Engineer: The target is oligoribonuclease: MTQNANNLVWVDMEMTGLDPDTDKVLEIATIITDAQLNILAEGPVLAIHQPDDVLDNMNEWCVKVHGETGLTQRCRDSQISEQQAAQATLEFLKQWVPEGKAPLCGNSIGQDRRFMVGHMPELEAYFHYRNVDVSTVKELVKRWKPEVLDGFKKKGVHLALDDIRESIAEMAYYREHVFSI

The starting nanobody, numbered sequentially along its chain, is: QVQLVESGGGLVQPGGSLRLSCAASGFFGESTILFIMGWFRQAPGQGLEAVAAIFDGKDYTYYADSVKGRFTISRDNSKNTLYLQMNSLRAEDTAVYYCAADIYDPETGSGSIYYWGQGTLVTVSS

Folding the sequences together gives this model.
């Protein structure tokens, strides 16, 4: 496979909370698109092993959501560490993008990057420092053309791969309805 | 300091509707990050039940199975107010409803901290 510096790397991570110092990563998934948002490859979808005391002591809403999606059980059953998940994701990225060139893409993706800095430093360093954050575009749409927001509805299934597909679709929707290109 | 104040509870007949409000005040919009904001309820003689929540940053919501399709959670960021629209109310929805927030403050390094309102009573009775 040939790397392309114009490919986009879309990531979603599920966590036990917002604090990179005390919370843990539960899932990471990755999709590669070309510059036009066509999906080129779906990367590994990795549930990360966490001990029962971590999984049982999330806040009550996280316990309910991750239980209902099945993510909690996948984490209990997983034999994959955060480091192993980072390495598998990194090996996938190396097939599609050159080191240090691809921006990190997703919704509110700065929060995912904060977790990568502490938990997956080699993976984080592989990206360019710039983000393509769909939530940034959404904030501008709210202010400048709010009527566009009604035309796109997410299911919000709270699983990393499905949420990535919705992020890509959301950006494509804004490209069609907000940008003059 | 964050404070949560609920309102909108009361007596309603089965099949009716109520809208609960939770006004948030404090240091929102500075370095603090709202993670989750939502509603718990406690029926007489029962434990707390998670009802609905908004997870900030990822644009997704949670609803308990018992309320799906009947309750809608929303937030008005301009007023720092969380709402719970409760439709098709049933006797089993009778409870004290509590607003709660899970807020991260990077300056203190505090992990998940729950802030709780004082609660508002909803009674569904004919």
């Amino acid at each position: 496979m040939t790397q392309n510096a114009n490919n986009l790397v879309w990531v979603d991570m599920e966590m036990t909370g917002l604090d990179p110092d005390t919370d843990k990563v539960l899932e990471i998934a990755t999709i590669i698109t070309d510059a036009q948002l066509n999906i080129l490859a779906e990367g590994p979808v990795l549930a990360i092993h966490q001990p029962d005391d971590v999984l049982d002591n999330m806040n009550e809403w996280c316990v309910k959501v991750h239980g209902e999606t099945g993510l909690t059980q996948r984490c209990r059953d997983s034999q994959i560490s955060e480091q192993q998940a980072a390495q598998a994701t990194l090996e996938f990225l190396k097939q599609w993008v050159p080191e240090g060139k691809a921006p990190l893409c997703g919704n509110s993706i700065g929060q995912d990057r904060r977790f990568m800095v502490g938990h997956m430093p080699e993976l984080e360093a592989y990206f360019h420092y710039r983000n393509v954050d769909v939530s940034t575009v959404k904030e501008l749409v709210k202010r400048w053309k709010p009527e566009v927001l009604d035309g796109f509805k997410k299911k919000g299934v709270h699983l990393a791969l499905d949420d990535i597909r919705e992020s890509i679709a959301e950006m494509a929707y804004y490209r069609e309805h907000v940008f003059s290109i | 300091q964050v404070q949560l104040v609920e309102s909108g509870g009361g007596l309603v007949q089965p099949g009716g509707s109520l809208r609960l409000s939770c006004a948030a005040s404090g240091f929102f919009g500075e370095s603090t990050i709202l993670f989750i904001m939502g509603w718990f309820r406690q029926a007489p003689g029962q434990g707390l039940e998670a009802v609905a929540a908004i997870f900030d940053g990822k644009d997704y919501t949670y609803y308990a199975d018992s309320v799906k399709g009947r309750f809608t959670i929303s937030r008005d960021n301009s007023k720092n107010t969380l709402y719970l629209q409760m439709n098709s109310l049933r006797a089993e929805d009778t409870a004290v409803y509590y607003c709660a927030a899970d807020i991260y403050d990077p300056e203190t390094g505090s992990g998940s901290i729950y802030y709780w309102g004082q609660g508002t009573l909803v009674t569904v009775s004919s």

Analyst: All structures and shifts in binding here are predictions, not measurements.

Engineer: In the binder's CDR2, Lys58 forms salt bridges with target Asp12 and Asp112. Is Lys58 to His likely to make the binder stickier?

Analyst: No, likely less sticky, so Lys58 stays. The variant can't be placed reliably, but a shorter, mostly neutral histidine would probably serve those carboxylates poorly.

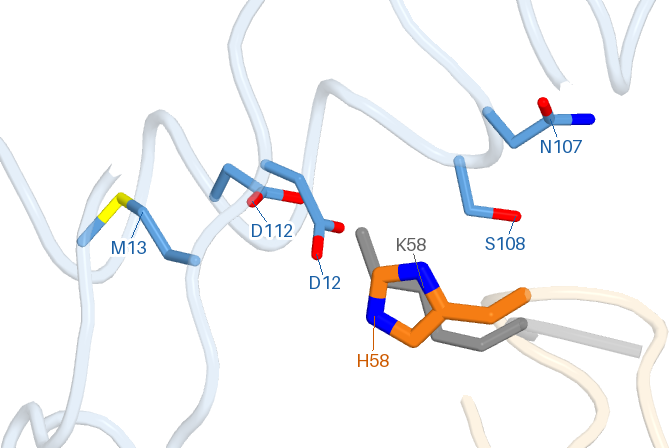
Lys58 to His near target Asp12 and Asp112, with the old side chain gray, the new one orange and target residues blue. Here and below, any dashes link polar atoms that lie close in one sampled model; the text goes by what most predictions agree on, which may be fewer bonds.

Engineer: Gly111 in CDR3 grazes target Asp19 and Thr22. Does Gly111 to Tyr improve binding, or is it a liability?

Analyst: Neither; it's predicted to be neutral and isn't kept. Tyrosine hydrogen-bonds to target Asp23 and the backbone of Leu18 and Asp19, but binder Tyr114 loses its packing against target Asn59, perhaps offsetting that.

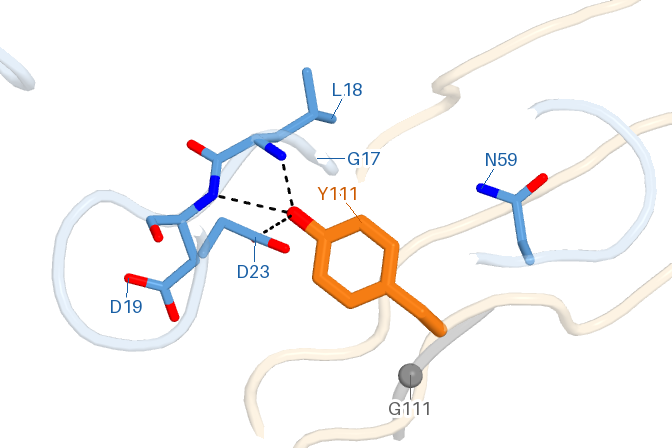
Gly111 to Tyr near target Leu18, Asp19 and Asp23, with the old binder overlaid on the new pose.

Engineer: CDR3's Tyr104 lies against target Leu18 and Asp19 and hydrogen-bonds to Arg114. Does Tyr104 to Trp weaken binding?

Analyst: No, predicted binding looks unaffected, and the parent stands. Tryptophan packs against all three without the hydrogen bond, suggesting either aromatic ring will do.

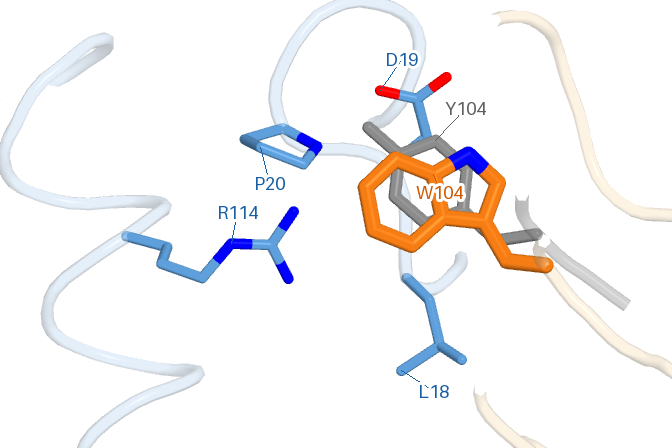
Tyr104 to Trp beside target Leu18, Asp19 and Arg114.

Engineer: Ile33 in CDR1 touches target Leu18, while Tyr62 in CDR2 rests on target Trp61, Lys64, Val65 and Glu68. Would a variant with Ile33 to Pro and Tyr62 to Lys bind better or worse than the parent?

Analyst: Far worse, by prediction, so both are dropped. No dependable pose emerges. Proline may distort the loop, or lysine may cover the target helix poorly; this step can't separate them.

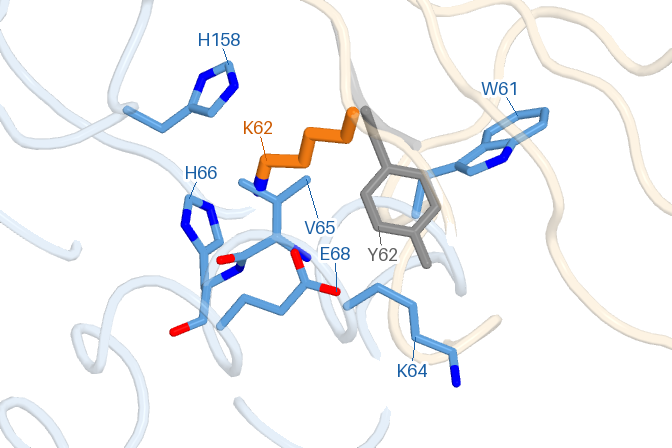
Tyr62 to Lys, overlaid on the earlier pose, near target Trp61, Lys64, Val65 and Glu68.

Engineer: CDR1's Phe35 contacts target Gly17, Leu18 and Cys62. CDR3's Tyr114 contacts target Asn59 and Trp61 and hydrogen-bonds to Glu60's backbone. Are Phe35 to Ser and Tyr114 to Ser together likely to make the binder stickier?

Analyst: Yes, likely stickier, and this becomes the parent. Ser35 only brushes target Leu18, and Ser114 has no lasting contact. However, binder Ile36 now reaches target Leu18, and binder Lys58 trades target Asp112 for Glu14. Removing bulk may let the loops settle differently.

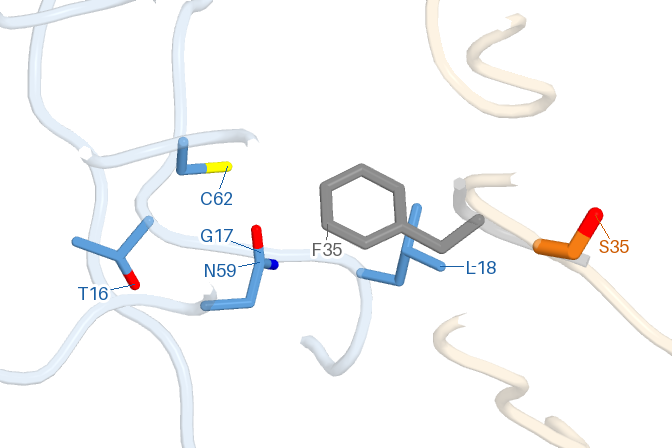
Phe35 to Ser near target Gly17, Leu18 and Cys62.

Engineer: With binder Ser114 making no lasting contact, does the reversal, Ser114 to Tyr, improve binding, or is it a liability?

Analyst: Neither; it's computed to be neutral, so Ser114 remains. Tyrosine recovers its old contacts to no clear benefit, which points to Ser35 as the source of the previous gain.

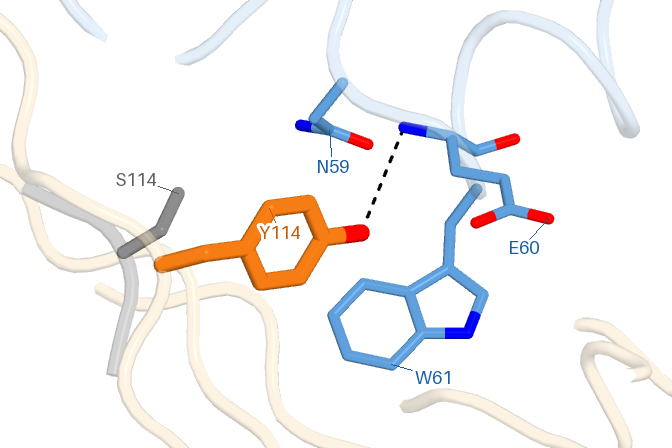
Ser114 to Tyr beside target Asn59, Glu60 and Trp61.

Engineer: CDR2's Asp59 pairs with target Lys138 and hydrogen-bonds to Asn107 and Ser135. CDR3's Ala100 just reaches target Trp61. Do Asp59 to Leu and Ala100 to Met weaken binding?

Analyst: Yes, they're predicted to, and neither is kept. Without a trustworthy pose, I can only suggest that leucine forfeits the polar contacts or methionine crowds the tryptophan.

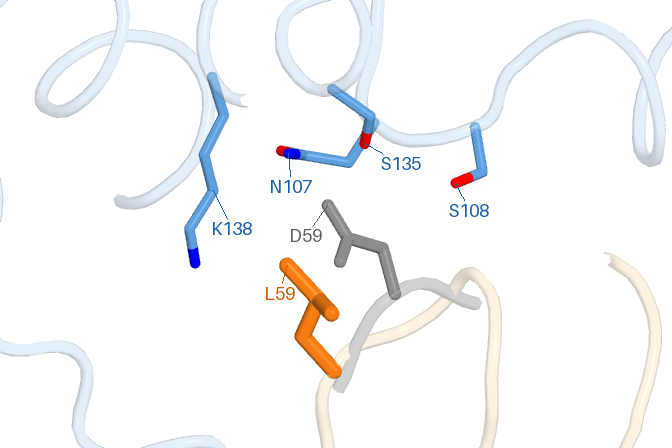
Asp59 to Leu near target Asn107, Ser135 and Lys138.

Engineer: CDR1's Gly38 also lightly touches target Trp61. Would the Gly38 to Ser variant bind better or worse than the parent?

Analyst: Far worse in the predictions, so glycine stays. The pose is uncertain, but there may be no room here for even a small side chain.

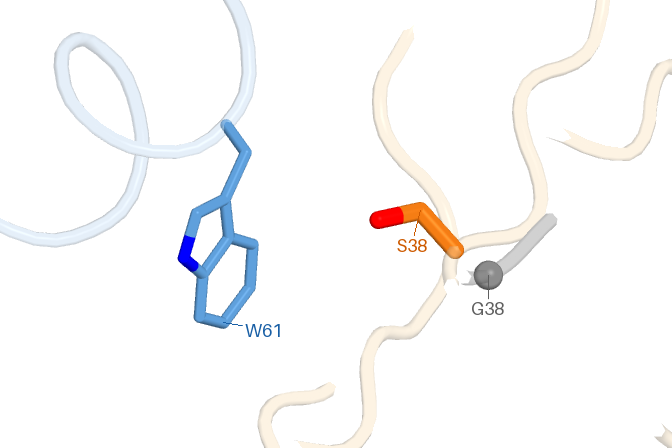
Gly38 to Ser beside target Trp61.

Engineer: Asp102 in CDR3 sits against target Asn59. Is Asp102 to Tyr likely to make the binder stickier?

Analyst: Yes, likely stickier, and it's carried forward. Tyrosine sits against the same asparagine, so the contacts explain little. A neutral ring may suit this patch, near target Leu18, Glu60 and Trp61, better than a negative charge.

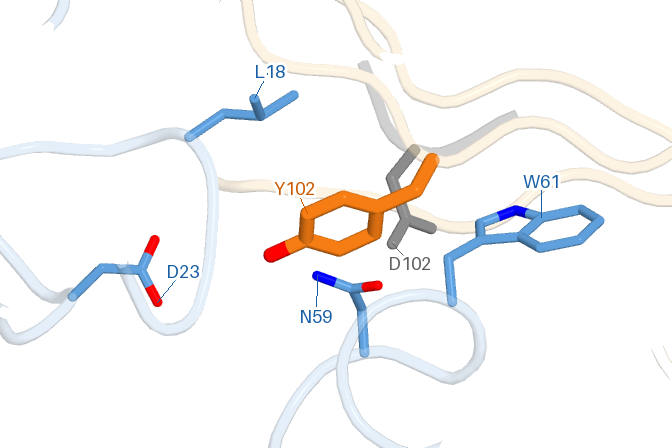
Asp102 to Tyr near target Leu18, Asn59 and Trp61.

Engineer: CDR1's Leu34 skims target Leu18, Gln111 and Arg114, and binder Tyr102 rests on target Asn59. Do Leu34 to Glu and Tyr102 to Phe improve binding, or are they a liability?

Analyst: They're a large predicted liability, and the parent stands. Glu34 packs against target Gln111, and Phe102 against target Asn59 and Trp61, while CDR2's polar contacts rearrange. Partly burying a charge could be costly, but so could losing the hydroxyl.

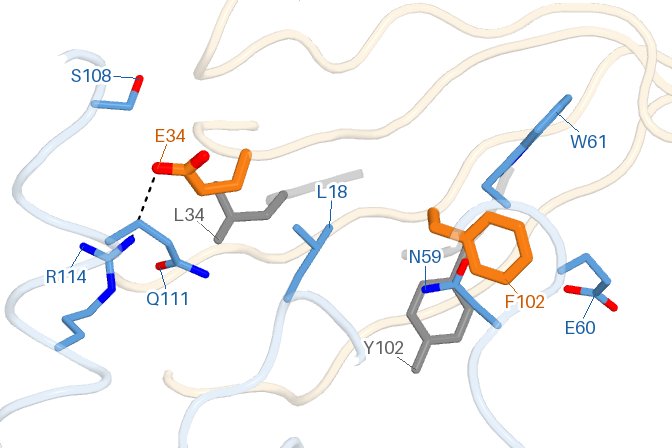
Tyr102 to Phe and Leu34 to Glu, with target Leu18, Asn59, Trp61 and Gln111.

Engineer: CDR2's Tyr60 lies against target Val65 and His158, hydrogen-bonding to the latter. Does Tyr60 to Arg weaken binding?

Analyst: No, it strengthens predicted binding and joins the parent. Arginine forms salt bridges with target Asp12, Glu14 and Asp163. Its long, positive side chain probably complements that acidic cluster.

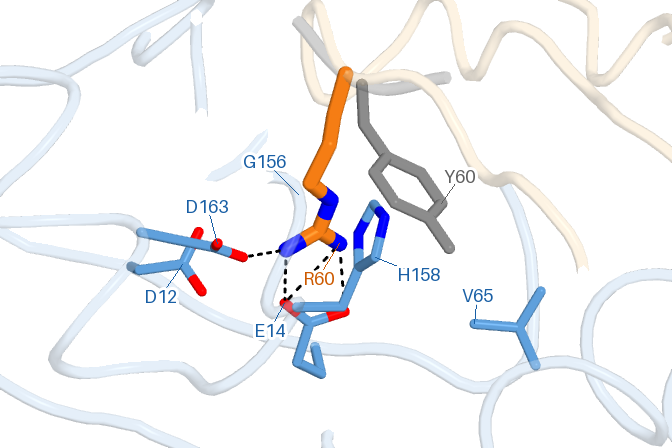
Tyr60 to Arg near target Asp12, Glu14, His158 and Asp163.

Engineer: Neither Ala101 nor Ser112 in CDR3 consistently touches the target. Would a variant with Ala101 to Val and Ser112 to Thr bind better or worse?

Analyst: It's expected to bind worse than the parent and is set aside. Neither new residue engages the target. Binder Arg60 loses its packing against target Asp163, but the contacts offer no clear cause.

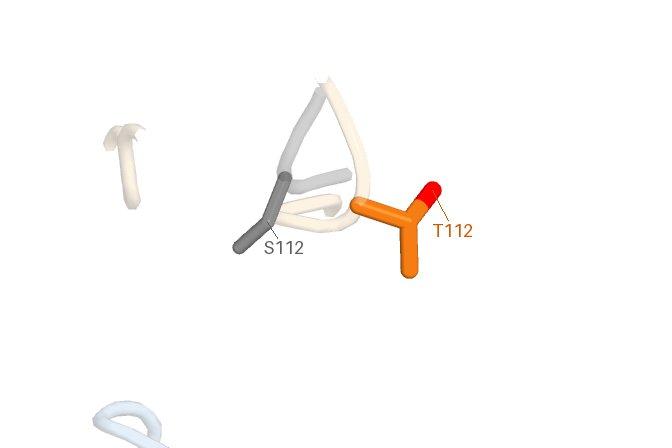
Ser112 to Thr, with the old binder overlaid on the new pose and no target residue close enough to draw.

Engineer: CDR2's Gly57 grazes target Ser108 and Gln111, and binder Tyr102 now touches target Leu18 and Asn59. Are Gly57 to Ile and Tyr102 to Asp likely to make the binder stickier?

Analyst: No, likely far less sticky, so both are discarded. Ile57 packs against target Leu18, Ser108 and Gln111, while Asp102 lies near target Glu60. Repulsion between those acids would fit the earlier preference for tyrosine, though isoleucine may contribute too.

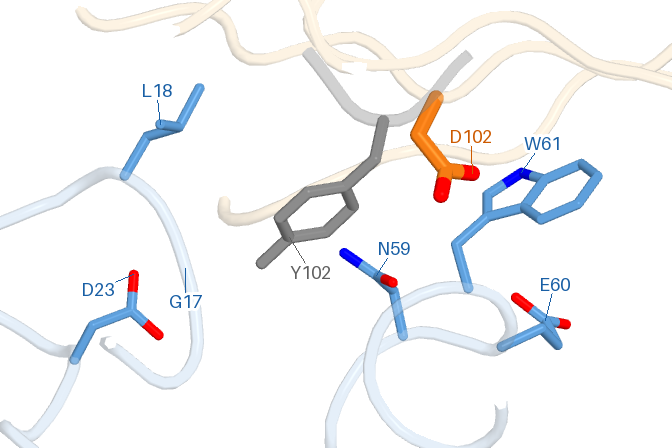
Tyr102 to Asp near target Leu18, Asn59 and Glu60.

Engineer: Binder Gly57 still has only those glancing contacts, and Ser114 no steady ones. Do Gly57 to Lys and Ser114 to Tyr improve binding, or are they a liability?

Analyst: They improve predicted binding, and both are kept. Lys57 forms a salt bridge with target Asp112, hydrogen-bonds to Met13's backbone and lies against Ser108. Tyr114 regains target Asn59, Glu60 and Trp61. Since that tyrosine was neutral earlier, lysine seems the likelier contributor, though it isn't tested alone.

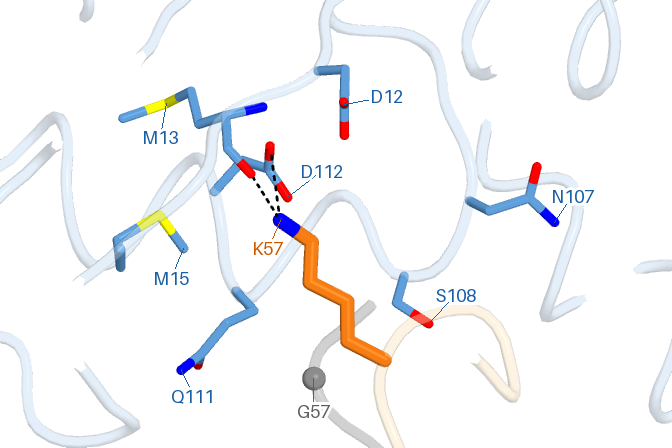
Gly57 to Lys near target Met13, Ser108 and Asp112.

Engineer: Binder Ser35 only brushes target Leu18. Does Ser35 to Phe weaken binding?

Analyst: Yes, predicted binding falls sharply, so serine stays. The ring regains target Gly17, Leu18 and Cys62, but binder Leu34, Ile36 and Lys57 lose their packing against target Gln111, Leu18 and Ser108, respectively. Bulk here seems to keep other residues from seating.

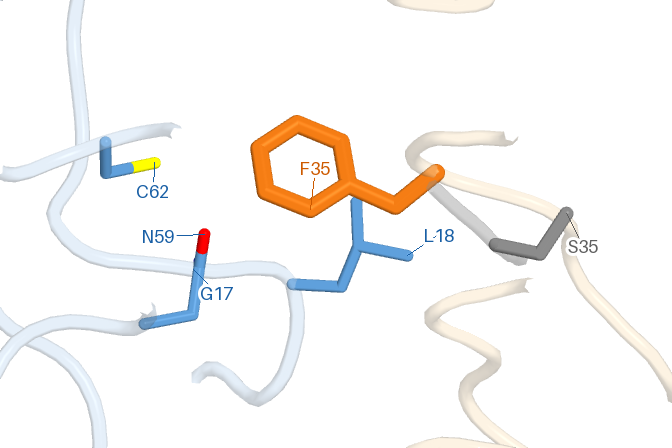
Ser35 to Phe near target Gly17, Leu18 and Cys62.

Engineer: Which design is best overall?

Analyst: The one carrying Phe35 to Ser, Gly57 to Lys, Tyr60 to Arg and Asp102 to Tyr. Its interface is confidently modelled, and it's predicted to bind far better than the start: QVQLVESGGGLVQPGGSLRLSCAASGFFGESTILSIMGWFRQAPGQGLEAVAAIFDKKDRTYYADSVKGRFTISRDNSKNTLYLQMNSLRAEDTAVYYCAAYIYDPETGSGSIYYWGQGTLVTVSS

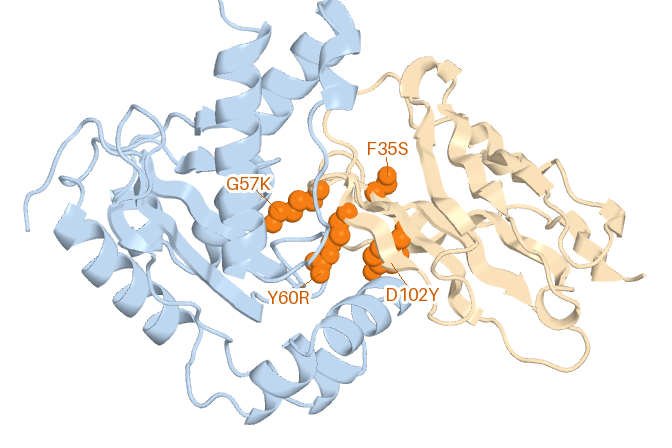
The final complex, with the target pale blue, the binder pale orange and side chains that differ from the start as orange spheres.

Engineer: What does this target want from a binder?

Analyst: The predictions favor long, positive CDR2 side chains facing the target's acidic cluster. In the final model, binder Lys57 pairs with target Asp112, Lys58 with target Asp12, Glu14 and Asp163, and Arg60 with target Glu14. Among them, binder Asp59 supplies a negative partner for target Lys138.

They also favor hydrophobic and aromatic cover for target Trp61 and Leu18, provided by binder Ile36, Phe40, Phe55, Tyr62, Tyr102 and Tyr104. Positions 35 and 38 do best small, as serine and glycine, while extra contacts from tyrosine at 111 or 114 bring no clear gain alone.

The predictions argue against Phe35, Ser38, His58 and Asp102 in the binder. Pro33, Glu34, Leu59 and Lys62 are among the other suspects, but each fares badly only in a pair of changes, so its own effect remains unknown.